# Shaping a minibinder against a HIT domain-containing protein

The target was a HIT domain-containing protein from Pseudomonadota.

Target sequence: MARPPPTSRPLYRRPRAEWQARLAPAFDSSSSAAMTDSFTLDPRLAADGPALGDLPLCHLRLVEDARFPWVVMIPRRAARVEIIDLAPQDRATLMEEIATVSSALKSVSGAQKLNVAALGNMVPQLHVHIVGRTAGDAAWPGPVFGAGTRMPYGEDARSAFVSRLKASLRLP

Starting binder: MIYRVRRKEIREERDSTNPLYLILVAPAVDEDGRRYTLTLTGPEENMPVDLDAPDPYEEFDLPDDAVEGR

In silico complex, binder last:
């Protein structure tokens, strides 16, 4: 009964400060027997940052980069890749929710400009970026996508910004 | 709390907004058997896991605020 040398394997890991972890509870498919709606958030969009909450159509997330006030909006409709894949009523609702998020983000962050973009080249699930911009910010005048090195929020700064965004959006 | 993942179920993706960053995505189980999707994102040079290690499992000690809704 030989014991292996156990001391070379760490029992637990904490991600380095530059790595961030998110855990989303898994949906129990056995409890959804009557459901016809199969919307599931792409994990790559979940990885962008913490959930802010849901508007009537869109799931909202903060993008974890303190250099830019940045929210991503994901219409909760299965198999939607492009805006034209939404029903006309949903496209109208999306536009109103873009306006709602844009107003909240601009007010809370003090941003002087907004960028609104739907790209989708990396993650095809339909999502819209709302980004607060100010002259001289870390990517000005270019787009924020692929620009430089992310700056994680400090824990207190993230909590404060999230709380102010949720309050402005009337989220719980 | 401790979350366990199967090493062979970890998928590596490029970050949607910055290709210098990686996303690792895996099913995870907590100490009570509850199931999650774990995502880890960060710069490529500082990977928090060795994808080629022989142990079939990796365990992470994560704070409560890593779980959405807590």
């Amino acid at each position: 009964m030989a014991r292996p040398p156990p001391t070379s394997r760490p029992l637990y890991r904490r991600p380095r400060a530059e790595w961030q972890a998110r855990l989303a509870p898994a949906f129990d498919s056995s409890s959804s027997a009557a459901m016809t709606d199969s919307f599931t958030l792409d994990p790559r969009l979940a990885a962008d940052g913490p959930a802010l909450g849901d508007l009537p159509l869109c799931h909202l997330r903060l993008v974890e980069d303190a250099r830019f006030p940045w929210v991503v909006m994901i219409p909760r409709r299965a198999a939607r890749v492009e805006i034209i894949d939404l029903a006309p009523q949903d496209r109208a609702t999306l536009m109103e929710e873009i306006a709602t998020v844009s107003s909240a983000l601009k007010s809370v962050s003090g941003a002087q400009k907004l960028n609104v973009a739907a790209l989708g080249n990396m993650v095809p699930q339909l999502h819209v970026h709302i980004v607060g911009r100010t002259a001289g910010d870390a990517a000005w005048p270019g787009p924020v996508f692929g620009a430089g090195t992310r700056m994680p929020y400090g824990e207190d700064a993230r909590s404060a910004f999230v709380s102010r965004l949720k309050a402005s959006l009337r989220l719980p | 709390m401790i979350y366990r993942v199967r090493r062979k179920e970890i998928r590596e993706e490029r970050d949607s907004t910055n290709p210098l960053y990686l996303i690792l995505v895996a099913p995870a189980v907590d100490e009570d058997g509850r199931r999650y999707t774990l995502t880890l994102t960060g710069p490529e040079e500082n990977m928090p896991v060795d994808l080629d290690a022989p142990d079939p499992y990796e365990e992470f000690d994560l704070p409560d605020d890593a779980v959405e809704g807590r």

Every structure and binding effect described here was computed, and none was measured.

## Binder loops and strand contacts

The first mutant, p.Ser16Tyr with p.Met47Trp, was predicted to bind about as well as its parent, the starting design. Ser16 had hydrogen-bonded to target Asp48 and touched Val123, whereas the tyrosine lay against target Met122. Trp47 met target Trp19, as the methionine had. The larger rings brought no net gain, and the parent stayed.

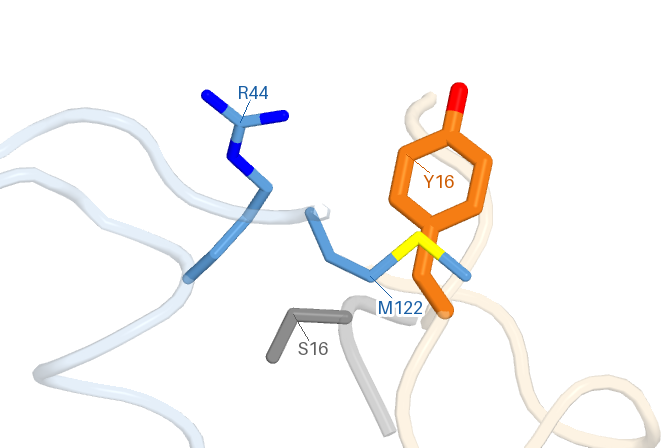
The p.Ser16Tyr site near target Arg44 and Met122, with the old binder laid onto the new pose, the old side chain gray, the new one orange and target residues blue. Dashes in these pictures mark polar contacts in a single prediction; the description keeps to bonds found in a majority of the models.

Pairing p.Ile2Leu with p.Glu68Asp was expected to make little difference and was not kept. Leu2 still rested on target Tyr12. Asp68 retained the backbone hydrogen bond to target Leu23 and the salt bridge to Arg61, and also touched Ala51. A shorter acid apparently served as well.

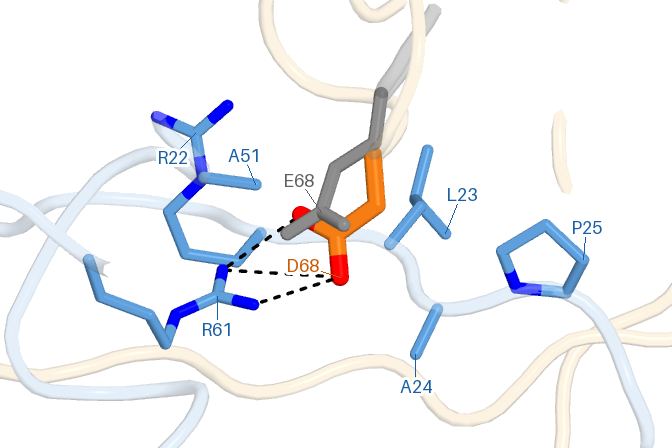
The p.Glu68Asp site with target Leu23, Ala51 and Arg61.

Predicted binding was also essentially unchanged by p.Tyr36Trp with p.Asn46Asp, so the parent remained. Either aromatic at 36 covered target Leu23, Ala24 and Pro25. Asp46 kept the asparagine's contacts with target Arg16 and Trp19, though it put a negative charge near target Glu18.

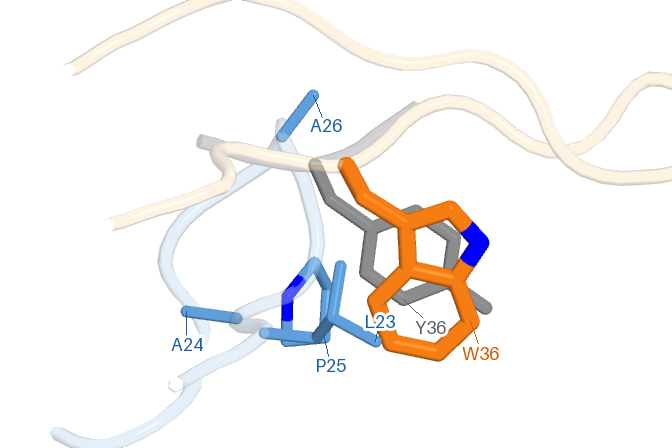
The p.Tyr36Trp site beside target Leu23, Ala24, Pro25 and Ala26.

## Around target Asp48, Arg61 and Glu18

Together, p.Asp15Gln and p.Thr41Leu were predicted to stabilize the complex, and this mutant became the parent. Asp15 had formed a salt bridge with target Arg150 but sat close to another acid, target Asp48. Neutral Gln15 gave up the bridge and hydrogen-bonded to Asp48, which also exchanged binder Ser16 for Thr17 as a partner. Leu41 preserved the backbone bond to target Gln20. Relief of charge repulsion was a plausible cause, although neither substitution was tried alone.

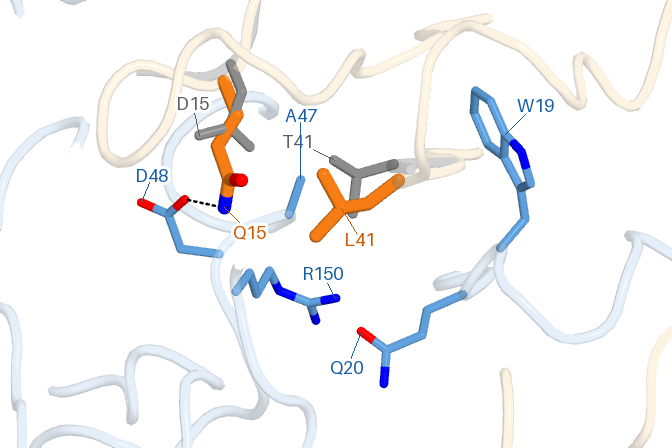
The p.Asp15Gln and p.Thr41Leu sites with target Gln20, Asp48 and Arg150.

The combination of p.Ile2Leu and p.Glu68Arg was predicted to bind far worse and was dropped. The model could not place this binder reliably, so its contacts were unknown. Since Leu2 had been tolerated earlier, suspicion fell on Arg68, which replaced the acidic partner of target Arg61 with a like charge.

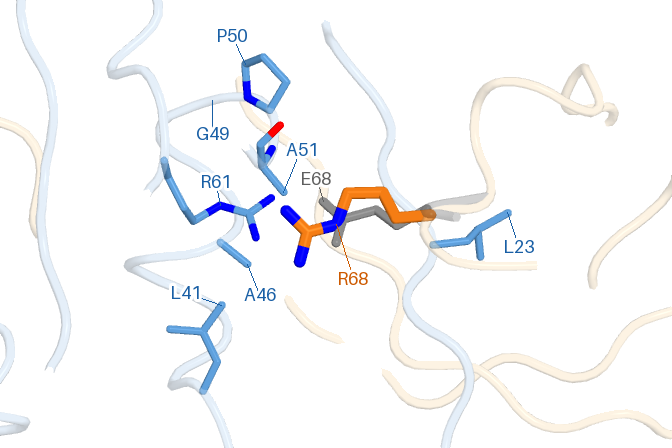
The p.Glu68Arg site near target Leu23 and Arg61, with the mutant laid onto the parent's pose.

A large destabilization was predicted for p.Pro43Tyr with p.Asn46Gln, again without a trustworthy binding geometry. In the parent, binder Pro43 nestled against target Glu18 and Trp19, while Asn46 hydrogen-bonded to target Arg16, Glu18 and Trp19. Losing proline's rigidity or lengthening the amide could each have disturbed this loop. Neither was kept.

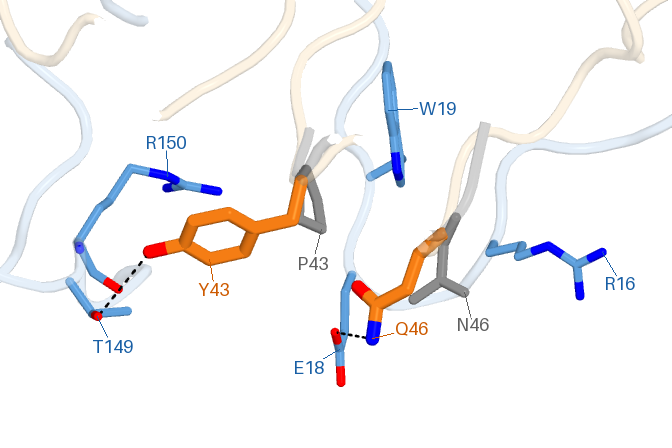
The p.Pro43Tyr and p.Asn46Gln sites with target Arg16, Glu18 and Trp19.

## Beside target Pro43

On its own, p.Thr37Tyr was expected to hurt binding, and it was set aside. The backbone bond to target Ala24 survived, but the side chain left target Pro43 for Ala26. Threonine, being small and β-branched, probably suited both the strand and the space beside that proline.

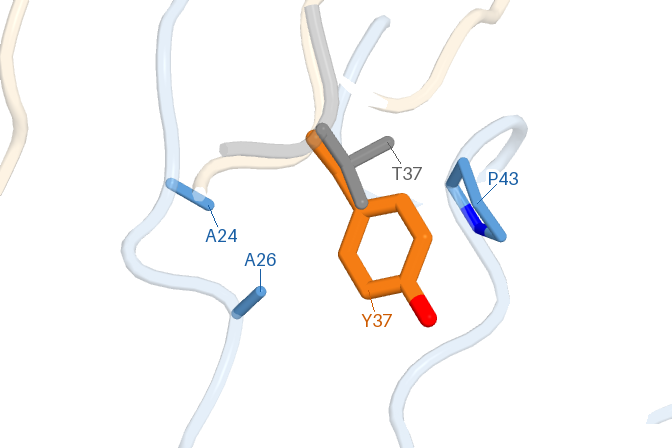
The p.Thr37Tyr site with target Ala24, Ala26 and Pro43.

The single substitution p.Val25Ile was predicted to stabilize the complex greatly and was carried forward. Both residues leaned on target Pro43, so the contacts alone did not explain the size of the gain. Isoleucine keeps valine's strand-friendly branching and adds a carbon, which may have filled the space against the proline ring more snugly.

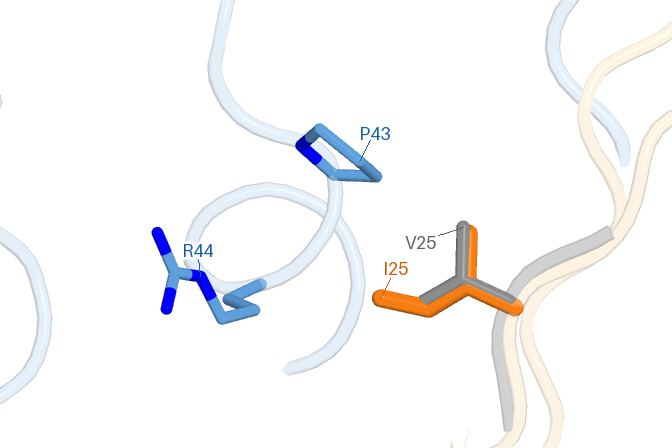
The p.Val25Ile site with target Pro43 and Arg44.

## Facing target Arg150

With p.Leu41Glu and p.Asn46Asp, the binder was predicted to bind much worse, despite new salt bridges from Glu41 to target Arg22 and from Asp46 to target Arg16. Leu41's contact with target Arg150 disappeared, as did the hydrogen bonds from binder Gln15 and Thr17 to target Asp48. Asp46 also faced target Glu18 with a like charge, but it had been tolerated in an earlier background, making Glu41 the likelier cause. The parent stayed.

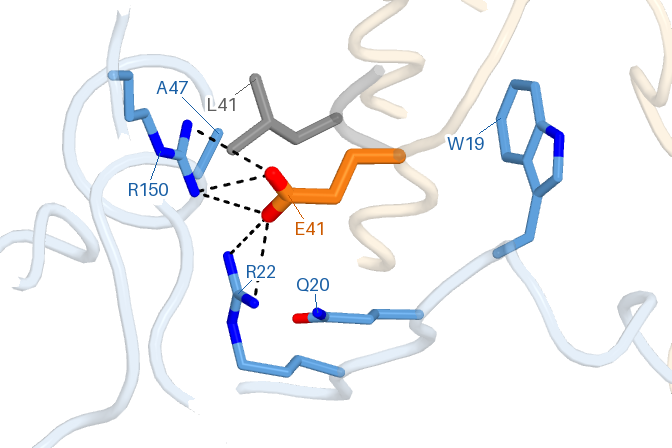
The p.Leu41Glu site with target Gln20, Arg22 and Arg150.

Next came p.Tyr21Phe, which was expected to hurt considerably and was discarded. The phenylalanine still lay against target Arg150 and also touched Thr149, but the hydrogen bond to the Arg150 backbone was gone. Distant contacts with target Tyr12, Arg13 and Pro15 were lost too, suggesting that the tyrosine hydroxyl helped seat the whole binder.

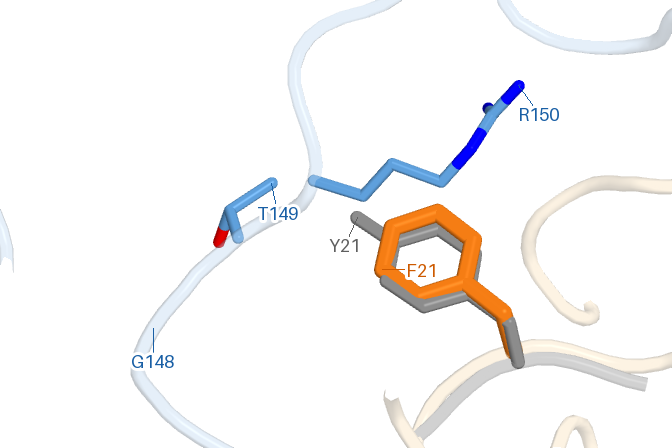
The p.Tyr21Phe site with target Gly148, Thr149 and Arg150.

## Along the paired strands and their flanks

The mutant carrying p.Leu38His and p.Asn46Gln was predicted to destabilize the complex severely, and its placement was uncertain. Leu38 had made a hydrophobic contact with target Leu23, for which polar histidine seemed a poor match. Gln46 had also appeared in an earlier unplaceable mutant, however, so either could have been responsible. Both were dropped.

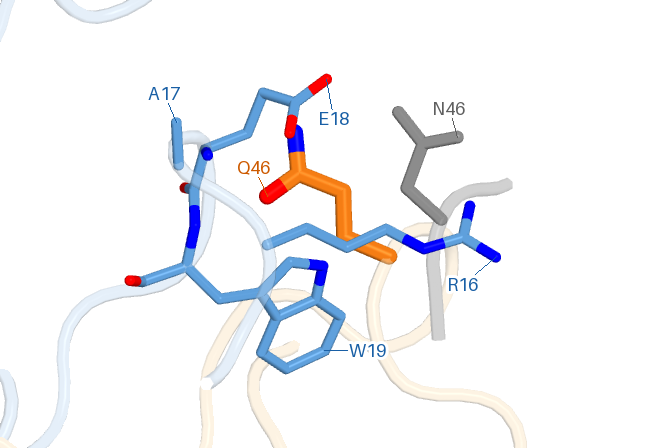
The p.Asn46Gln site near target Arg16, Glu18 and Trp19, with the mutant laid onto the parent's pose.

Much weaker binding was predicted for p.Thr17Trp with p.Leu40Tyr, which yielded no dependable complex and was not kept. Thr17 had touched target Trp70 and hydrogen-bonded to Asp48 and the Gly146 backbone. Leu40 had fitted among target Pro15, Trp19 and Ala21. A large ring may have crowded either site.

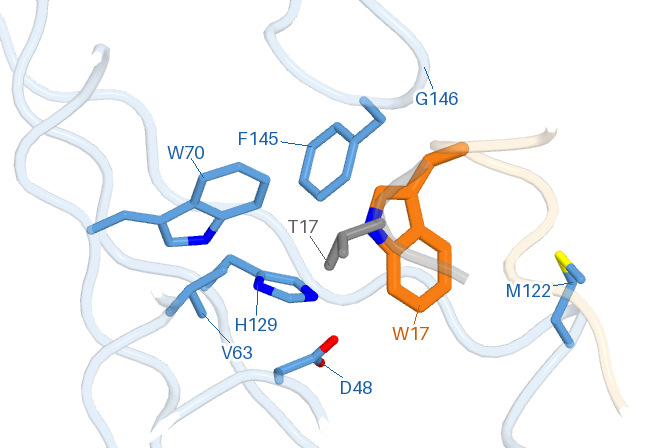
The p.Thr17Trp site near target Asp48, Trp70 and Gly146, with the mutant laid onto the parent's pose.

Combining p.Gly42Met with p.Glu59Leu was expected to hurt badly, leaving the parent in place. Met42 reached target Trp19, which the glycine had only grazed, but binder Leu24 and Pro43 lost interactions with that tryptophan. Glu59 had lain along target Leu11 and Tyr12 and made a backbone bond to Arg13, while Leu59 merely brushed that stretch. Either disruption might have accounted for the loss.

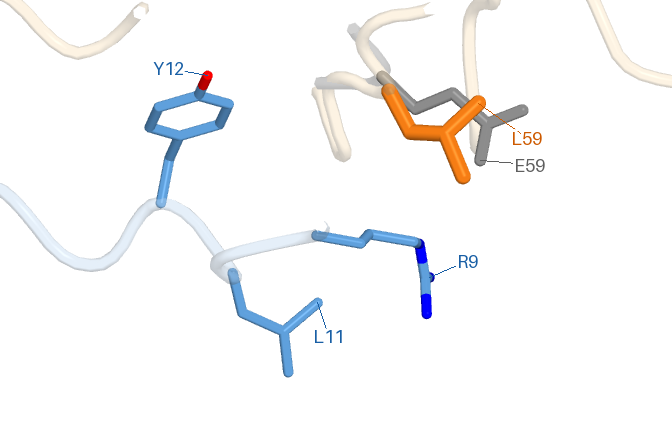
The p.Glu59Leu site with target Arg9, Leu11 and Tyr12.

By itself, p.Leu38Lys was predicted to bind far worse, with no credible docking arrangement, and was discarded. A charged side chain beside target Leu23 would probably have been costly to shield from water. Like the histidine mutant, it pointed to a need for a hydrophobic residue at 38.

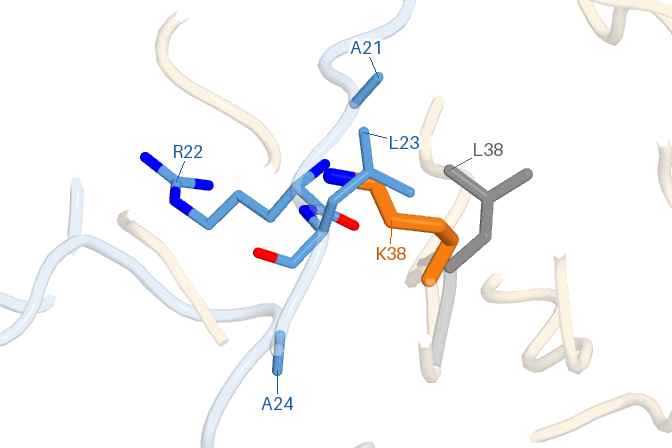
The p.Leu38Lys site along target Ala21 to Ala24, with the mutant laid onto the parent's pose.

## Target Trp19 and Ala26

The pair p.Leu20Asn and p.Leu24Phe was expected to help, and it became the new parent. Binder position 20 only skimmed target Gly148 before and after. Phe24 took over the leucine's contact with target Trp19, offering a broader aromatic face to the indole. That was a reasonable explanation, but the substitutions were not separated. The gain came even though binder Leu40 lost touch with target Pro15 and binder Pro43 lost its backbone bond to Trp19.

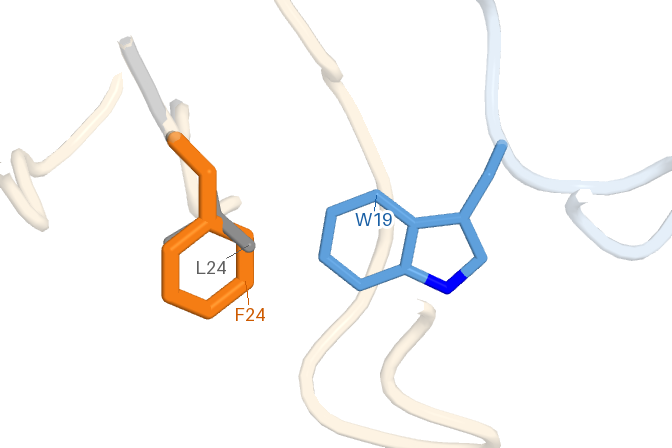
The p.Leu24Phe site with target Trp19.

For p.Arg35His, the prediction was a less stable complex, so the arginine stayed. Both residues made the same backbone hydrogen bond to target Ala26, and the contacts offered no explanation for the difference.

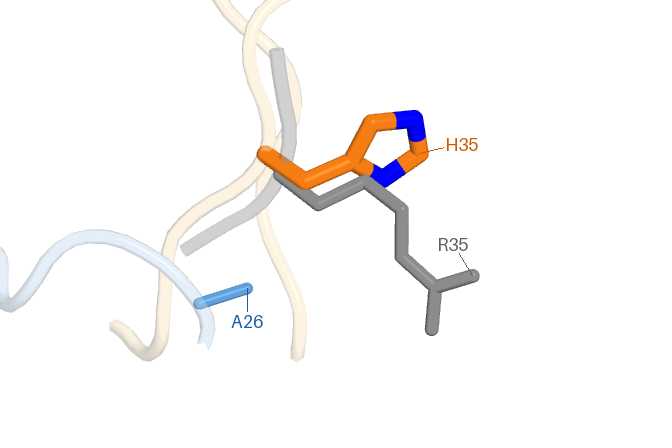
The p.Arg35His site with target Ala26.

## The interface as a whole

The best design carried p.Asp15Gln, p.Leu20Asn, p.Leu24Phe, p.Val25Ile and p.Thr41Leu. It was predicted to bind far better than the start, with a confidently modelled interface.

Final binder: MIYRVRRKEIREERQSTNPNYLIFIAPAVDEDGRRYTLTLLGPEENMPVDLDAPDPYEEFDLPDDAVEGR

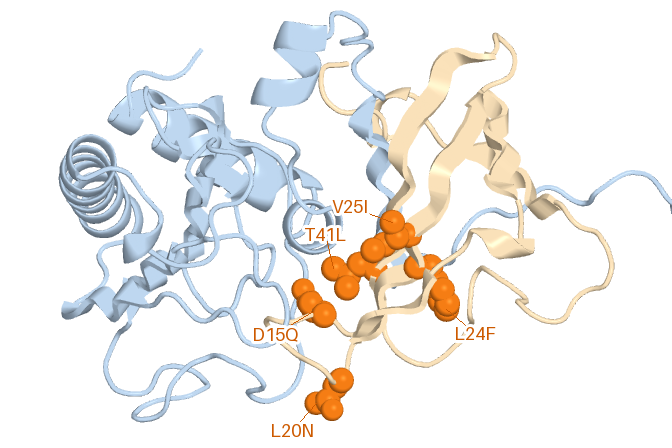
The final complex, with the target pale blue, the binder pale orange and side chains that differ from the start as orange spheres.

The predictions favored a binder built on backbone pairing, with residues 35 to 41 running along target Gln20 to Ala26, and residues 59 and 61 holding target Arg13. Around that frame they favored well-fitted nonpolar side chains: Ile25 against target Pro43, Leu38 against target Leu23, and probably Phe24 and Leu40 against target Trp19.

Among the binder's polar positions, they favored the Tyr21 hydroxyl for the target Arg150 backbone, an acid at 68 for target Arg61, and probably neutral Gln15 and Thr17 for target Asp48. Threonine was preferred to tyrosine at 37, and arginine to histidine at 35.

They disfavored lysine at 38 and, with less certainty because those substitutions came in pairs, arginine at 68, glutamate at 41, glutamine at 46 and added bulk at 17, 40, 42 or 43. New salt bridges did not make up for the predicted loss when existing packing and hydrogen bonds were given up.